Substitutions in a minibinder against a Halobaculum thioredoxin family protein

The target is a thioredoxin family protein from an unclassified Halobaculum.

Target sequence: MTEPTTRPRRIDGARLADEIASHDTLLVQFYTEGCTLCASMEPVLDNVVRETGVDAVLVNPRDAAGLVERHRITSVPTLALFRDGEELARLADGFVAGDRLTSFLADNGFDGA

Starting minibinder: SNFSIYLRNIIELIYEIIKYGNEELLEAVVKLLKDFIKEFNPDVKISDEDLRKLIRELVKQAKGKLDSKEARRIAKIIAEEILKRLQ

Computed backbone of the complex, before any changes:
Amino acid sequence: MTEPTTRPRRIDGARLADEIASHDTLLVQFYTEGCTLCASMEPVLDNVVRETGVDAVLVNPRDAAGLVERHRITSVPTLALFRDGEELARLADGFVAGDRLTSFLADNGFDGA
Amino acid sequence: SNFSIYLRNIIELIYEIIKYGNEELLEAVVKLLKDFIKEFNPDVKISDEDLRKLIRELVKQAKGKLDSKEARRIAKIIAEEILKRLQ
């Protein structure tokens, strides 16, 4: 039942704080419905999670009150990396190719920390 | 500028298609090109199928095993050529 798979998970916005708190490192993609670039990131995330083992979630910040403001979401997709409950860095530059995303993880200490 | 945003996203999508074979991203490029046309040259009439053919033809010329630097250079050339033809 609690199978640890290394695949991105779509979560409810109300779950985001718990997910951030319960993982040493968590990659979060903020998306909205109808966002073509957000949908295009899904195969990229699948590959990056498979290659690196990072825990990843997709969340619509409109799913819960205050998420847009709390996380300062001004564009989607936004990819934010959390460690020990705190945001280390983010990419808010539209579509991100897979090797750019793996470099982002490595530059922020994932798998090399 | 919006032009720079389109160009950057199209370069990155084409790079991902070339480098990793993510052909499912072709539709994302088509969608962005239709949005680009609407914003920068709305008189252009081109079908989704013709956009797919244009992208595929240009990407096909990037055959061979490419390192990331070569693939990014080629993706930039392709993206710039497509946008040039649609302006």

Every structure and outcome here is a computer prediction, not a laboratory measurement.

1. With A28I, predicted affinity decreases sharply. A28, in the binder's second helix, only grazes the target's T36 and S40, whereas isoleucine packs against both. More contact is not always better: a side chain that branches so near the backbone may fit badly between the helices. The starting sequence remains the working design.

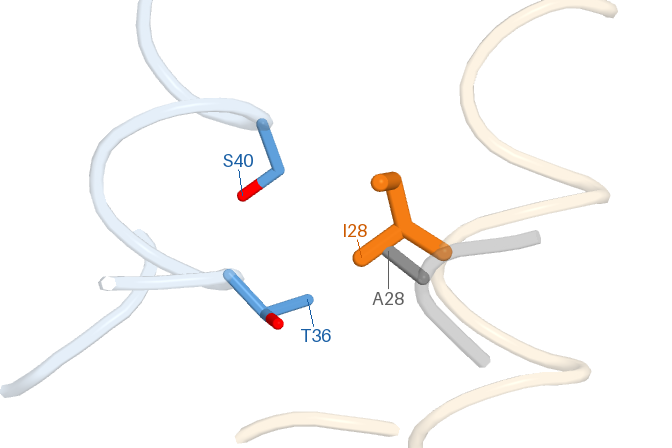
A28I beside target T36 and S40, with the old side chain in gray, the new one in orange and target residues in blue. These views use one predicted model apiece and draw its polar contacts as dashes; the text follows the consensus of the predictions, so the two can differ.

2. The mutant combining E12D, N22T and A28I ranks far lower. In the working design, E12 rests on target F95 and hydrogen-bonds to the backbone of A97, while the binder's loop residue N22 brushes target N47. The mutant cannot be placed reliably, so its contacts are unknown. A28I was already harmful alone and could account for the loss.

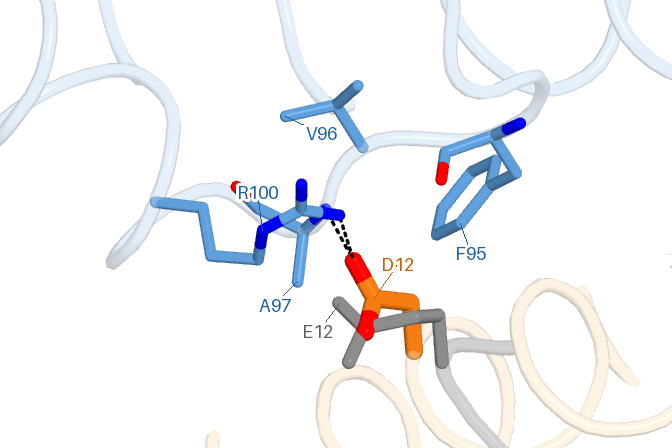
E12D with target F95, V96, A97 and R100.

3. Together, L13A, Y15L and L25P are predicted to be strongly deleterious. The binder's L13 and L25 normally pack against target F95, and its Y15 lies on target A97 and D99, hydrogen-bonding to the latter. No dependable binding arrangement emerges. Lost packing and a proline in the second helix are plausible causes, but cannot be separated.

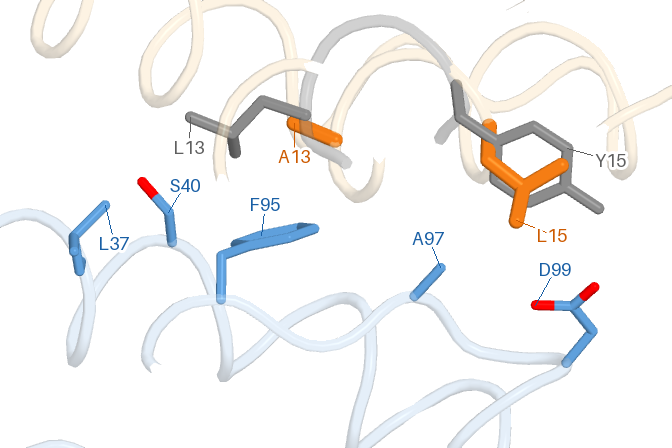
Y15L and L13A with target L37, S40, F95, A97 and D99.

4. With Y20E, E24R and L32Y, the modelled interface improves. Binder position 20 gives up a faint contact with target G98 and D99, while R24 and Y32 keep their predecessors' packing on target P43 and L37, respectively. The binder's S68 gains a hydrogen bond to target D99, and its E12 loses the one to A97. No substitution can be credited individually, and all three enter the working design.

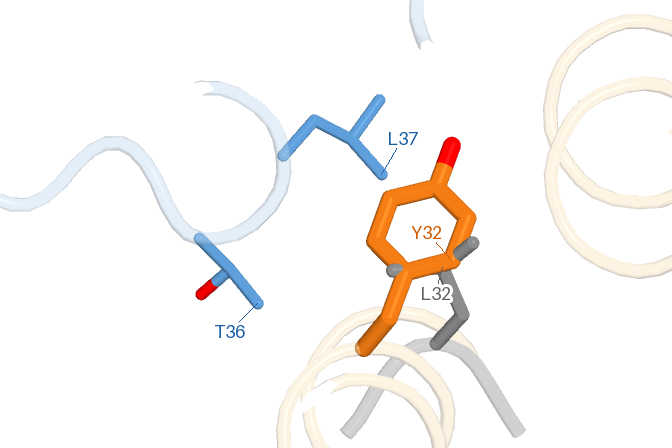
L32Y next to target T36 and L37.

5. Computed binding goes down steeply for E16Q, R24H and D35S, and the mutant has no trustworthy placement. In the working design, E16 packs on target V44 and F95 and hydrogen-bonds to the backbone of G98. The binder's R24 lies on target P43, and its D35 skims target T36. Glutamine may be a poorer partner for that backbone than glutamate, though either other substitution could be responsible.

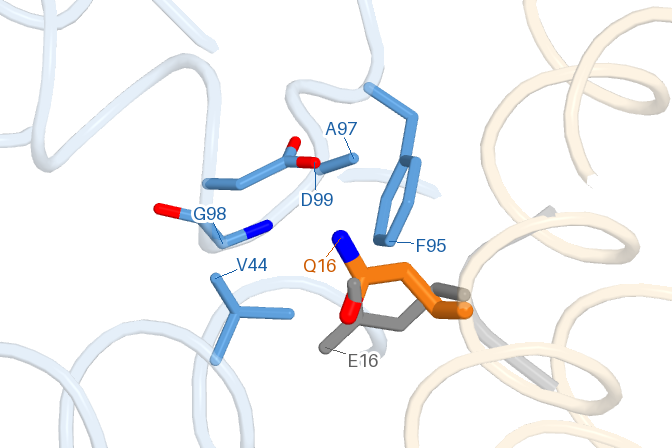
E16Q, with the mutant overlaid on the earlier design's pose, among target V44, F95, A97, G98 and D99.

6. Y15K ranks lower. Lysine forms a salt bridge with target D99, but gives up the tyrosine's packing on A97 and D99. The binder's E20 also comes near the like-charged target E51. An exposed ion pair, competing with water, is probably worth less here than a ring that both covers the surface and donates a hydrogen bond.

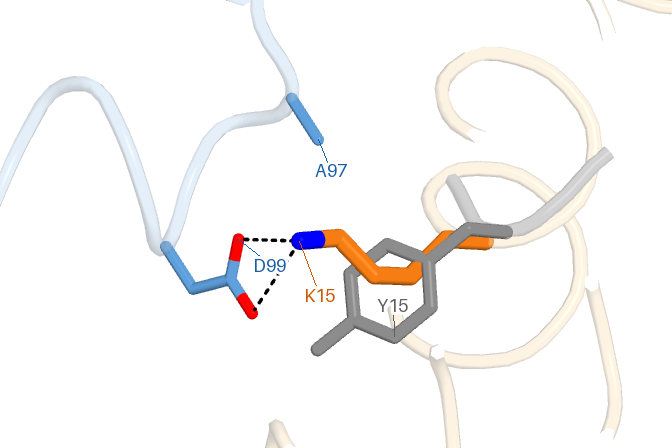
Y15K facing target A97 and D99.

7. K31N is predicted to be neutral. Lysine and asparagine alike make only glancing contact with target T36, suggesting that this position in the binder's second helix contributes little. The working design keeps K31.

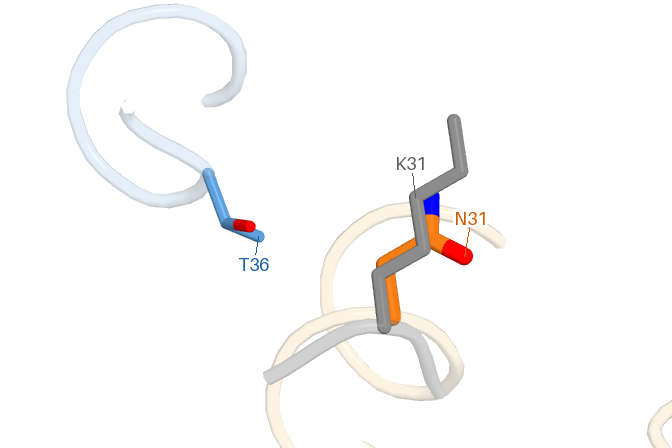
K31N near target T36.

8. The modelled interface deteriorates markedly with Y32N. Asparagine still packs on target L37, as tyrosine does, so the contacts alone do not explain the drop. A small polar amide is probably a poor cover for that greasy side chain compared with tyrosine or the original leucine.

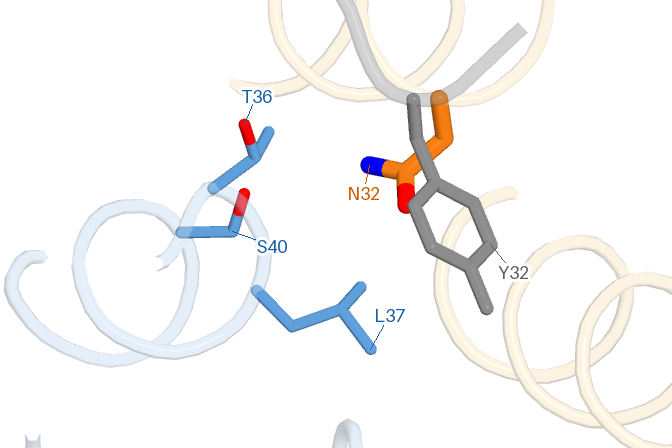
Y32N with target T36, L37 and S40.

9. For E20K, Y32F and R72S, predicted affinity decreases greatly. K20 gains a salt bridge to target E51, F32 stays on target L37, and S72 loses arginine's slight contact with target D99. In the binder's first helix, E12 and E16 gain contacts with target A97, while R8 stops packing on target D93. These shifts reveal no clear cause, so the loss cannot be pinned on removing the tyrosine hydroxyl.

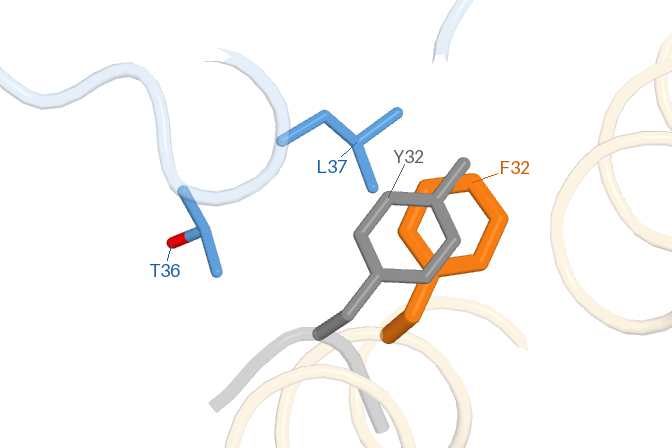
Y32F beside target T36 and L37.

10. E12K leaves computed binding about level. Lysine keeps the packing on target F95 and adds a salt bridge to D93 and hydrogen bonds to the backbone of both. However, the binder's R8 loses its own hold on D93, and its E20 nears the like-charged target D99. One basic residue seems simply to replace another at D93, and E12 stays.

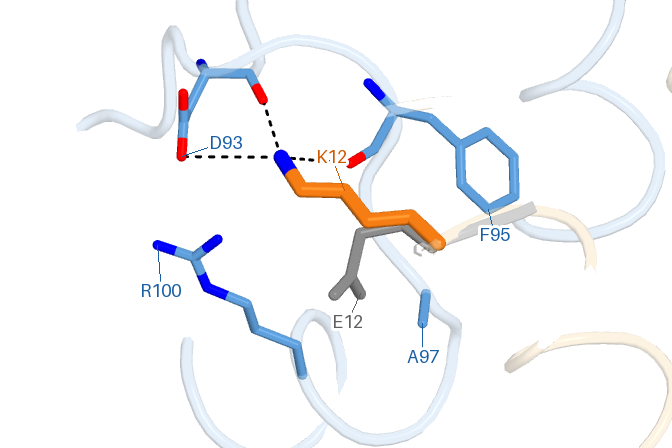
E12K with target D93, F95, A97 and R100.

11. L13M is predicted to be beneficial. Methionine packs on target F95 just as leucine does, and the binder's N9 now packs there too, although its E20 approaches the acidic target E51. The flexible, unbranched side chain may let the first helix settle more closely around the aromatic ring. M13 joins the working design.

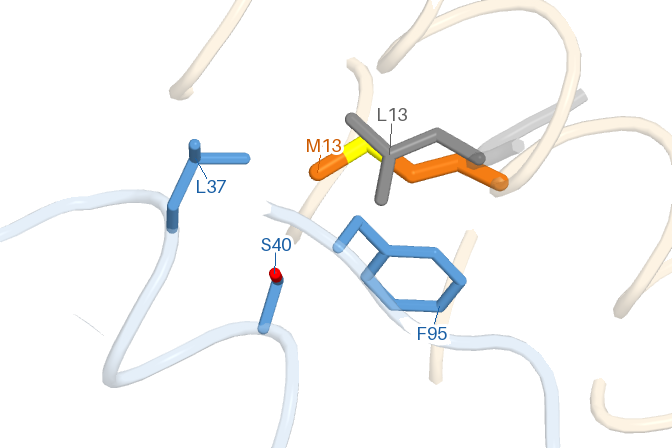
L13M with target L37, S40 and F95.

12. The mutant carrying Y15L, E20D and L25P ranks much lower. L15 retains target A97 but loses D99, and P25 abandons leucine's packing on target S40, P43 and F95. The binder's N9 also stops packing on F95. D20 escapes the nearby negative charges of target E51 and D99, and binder R24 gains a hydrogen bond to target N47, but these changes evidently do not compensate. Y15L and L25P have again failed together, leaving their separate costs unknown.

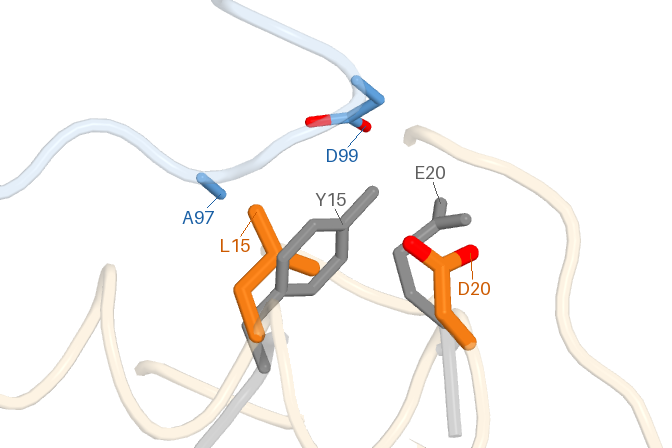
Y15L and E20D with target A97 and D99.

13. Predicted affinity is essentially unchanged by A28S. Serine sits against target S40 as alanine does, without a new hydrogen bond, and the binder's N9 loses its packing on target F95. A second small side chain appears to be tolerated but adds nothing, so it is not kept.

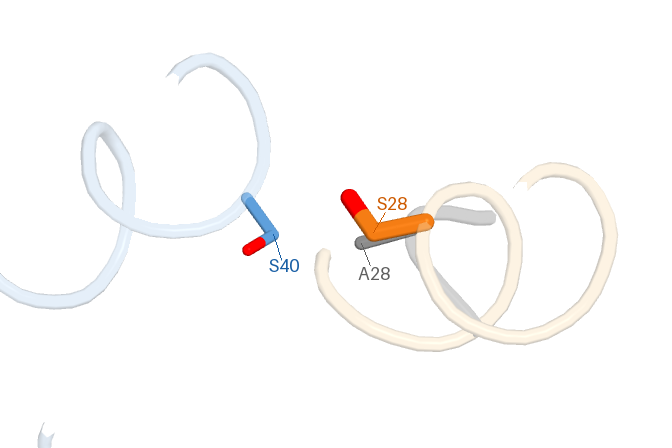
A28S against target S40.

14. Computed binding goes up with A28Y. Where alanine reaches only target S40, tyrosine spreads across A39, S40 and P43. The binder's E20 is no longer close to target E51, while its N9 stops packing on target F95. Isoleucine's poor showing in an earlier background suggests that shape matters more than size: a flat ring can extend along the target helix without branching next to the backbone. The working design takes Y28.

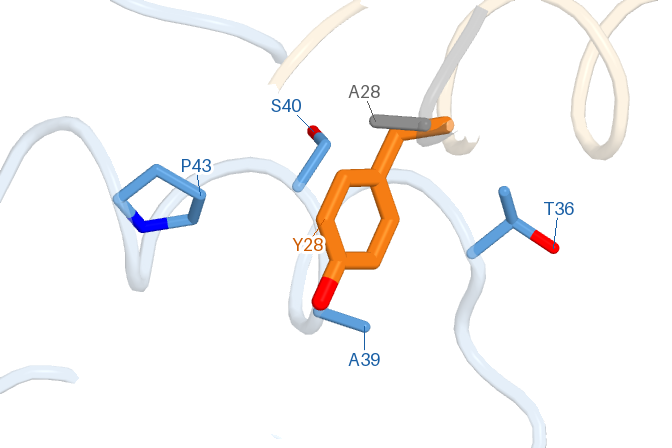
Binder substitution A28Y with target T36, A39, S40 and P43.

15. N9V is predicted to be deleterious. Valine preserves the packing on target L37 but cannot make asparagine's hydrogen bond to the backbone of F95. Among other shifts, the binder's D35 loses a hydrogen bond to target T36, and its E20 again nears target E51. Leaving the exposed loop backbone without its polar partner is the likeliest cost.

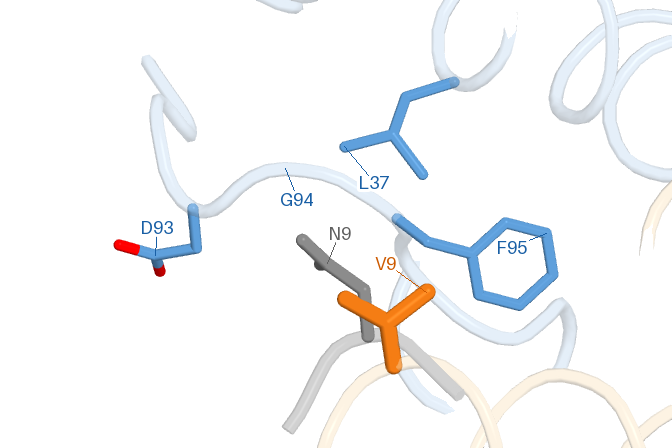
N9V with target L37, D93, G94 and F95.

16. E12R ranks about the same as the working design and is not adopted. Like lysine, arginine stays on target F95, forms a salt bridge with D93 and hydrogen-bonds to the backbone of both. It also lies near the positive target R100, as binder R8 did before, and binder L25 loses its packing on target S40. The gains and losses apparently cancel.

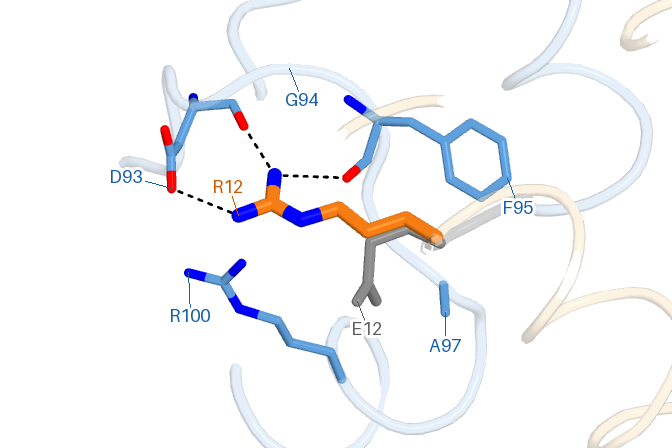
E12R among target D93, G94, F95, A97 and R100.

17. Y15S, N22E and R24I together make the modelled interface deteriorate severely. S15 no longer holds target A97 or D99. E22 trades a hydrogen bond to the backbone of target P43 for one to N47, and I24 stays on P43 but lacks arginine's salt bridge to target D46. New contacts from binder K19 and S68 to target D99 do not rescue the mutant. Losing Y15 probably contributes, since replacing it alone was also unfavorable.

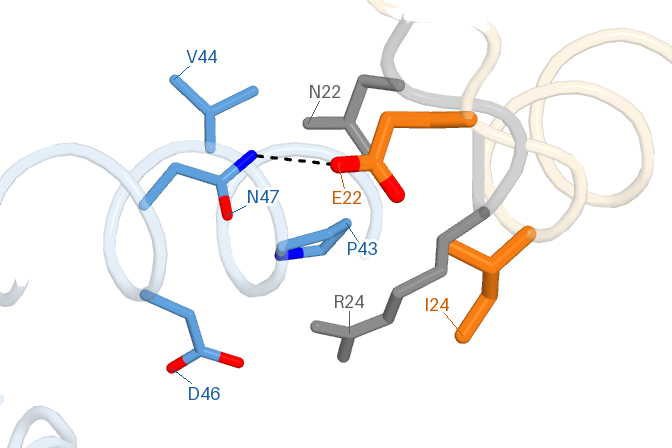
R24I and N22E with target P43, V44, D46 and N47.

18. M13A causes a large decrease in predicted affinity. Alanine still contacts target F95, but its methyl group presumably leaves empty much of the space that methionine or leucine fills. The second helix also shifts its contacts: binder K31 packs on target T36 and Y32 hydrogen-bonds to target S40, while D35 loses its bond to T36. M13 is retained.

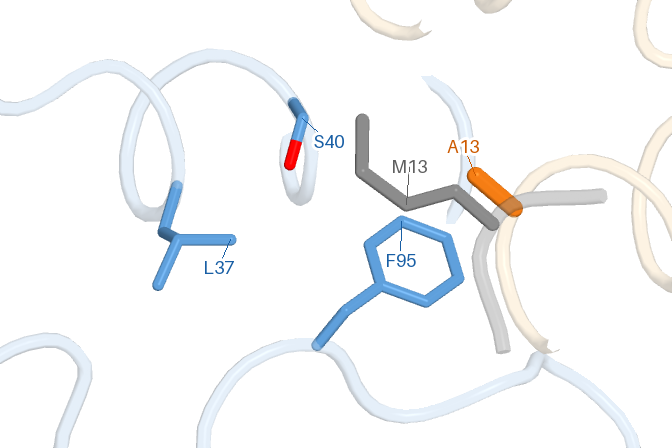
M13A with target L37, S40 and F95.

The best design overall is mutant 14, which carries L13M, Y20E, E24R, A28Y and L32Y. It ranks far higher than the starting sequence, and its interface is predicted with confidence.

Final minibinder: SNFSIYLRNIIEMIYEIIKEGNERLLEYVVKYLKDFIKEFNPDVKISDEDLRKLIRELVKQAKGKLDSKEARRIAKIIAEEILKRLQ

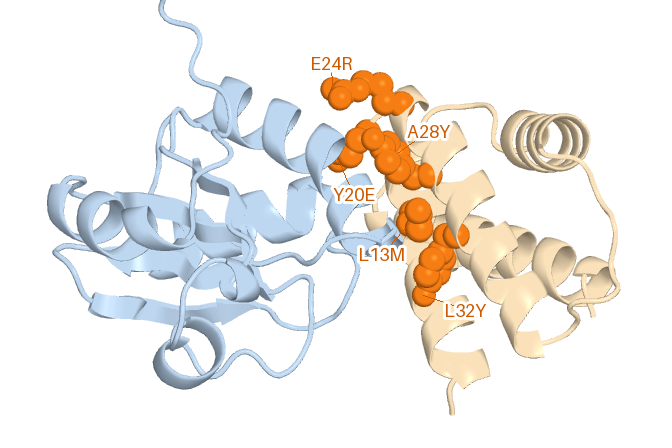
The final complex, with the target in pale blue, the binder in pale orange and the side chains that differ from the start as orange spheres.

The predictions favor a binder that surrounds target F95 with substantial side chains: methionine in preference to leucine at position 13, supported by L25 and the aliphatic parts of E12 and E16. They also favor polar partners for the nearby target backbone, with N9 bonding to F95 and E16 to G98, although E16 was never changed alone. Binder Y15 suits target A97 and D99, offering both a ring and a hydrogen bond.

Along the target helix, the predictions favor tyrosine at binder position 28, covering A39, S40 and P43, and a large hydrophobic or aromatic residue at position 32, over L37. Binder R24 pairs with target D46, though its individual value is untested. Binder positions 12 and 31 are more permissive, accepting lysine or arginine at the former and asparagine at the latter.

The substitutions to avoid, by these predictions, are alanine at binder position 13, valine at 9, isoleucine at 28, asparagine at 32 and probably proline at 25. Nor do they reward giving up good packing for an exposed salt bridge.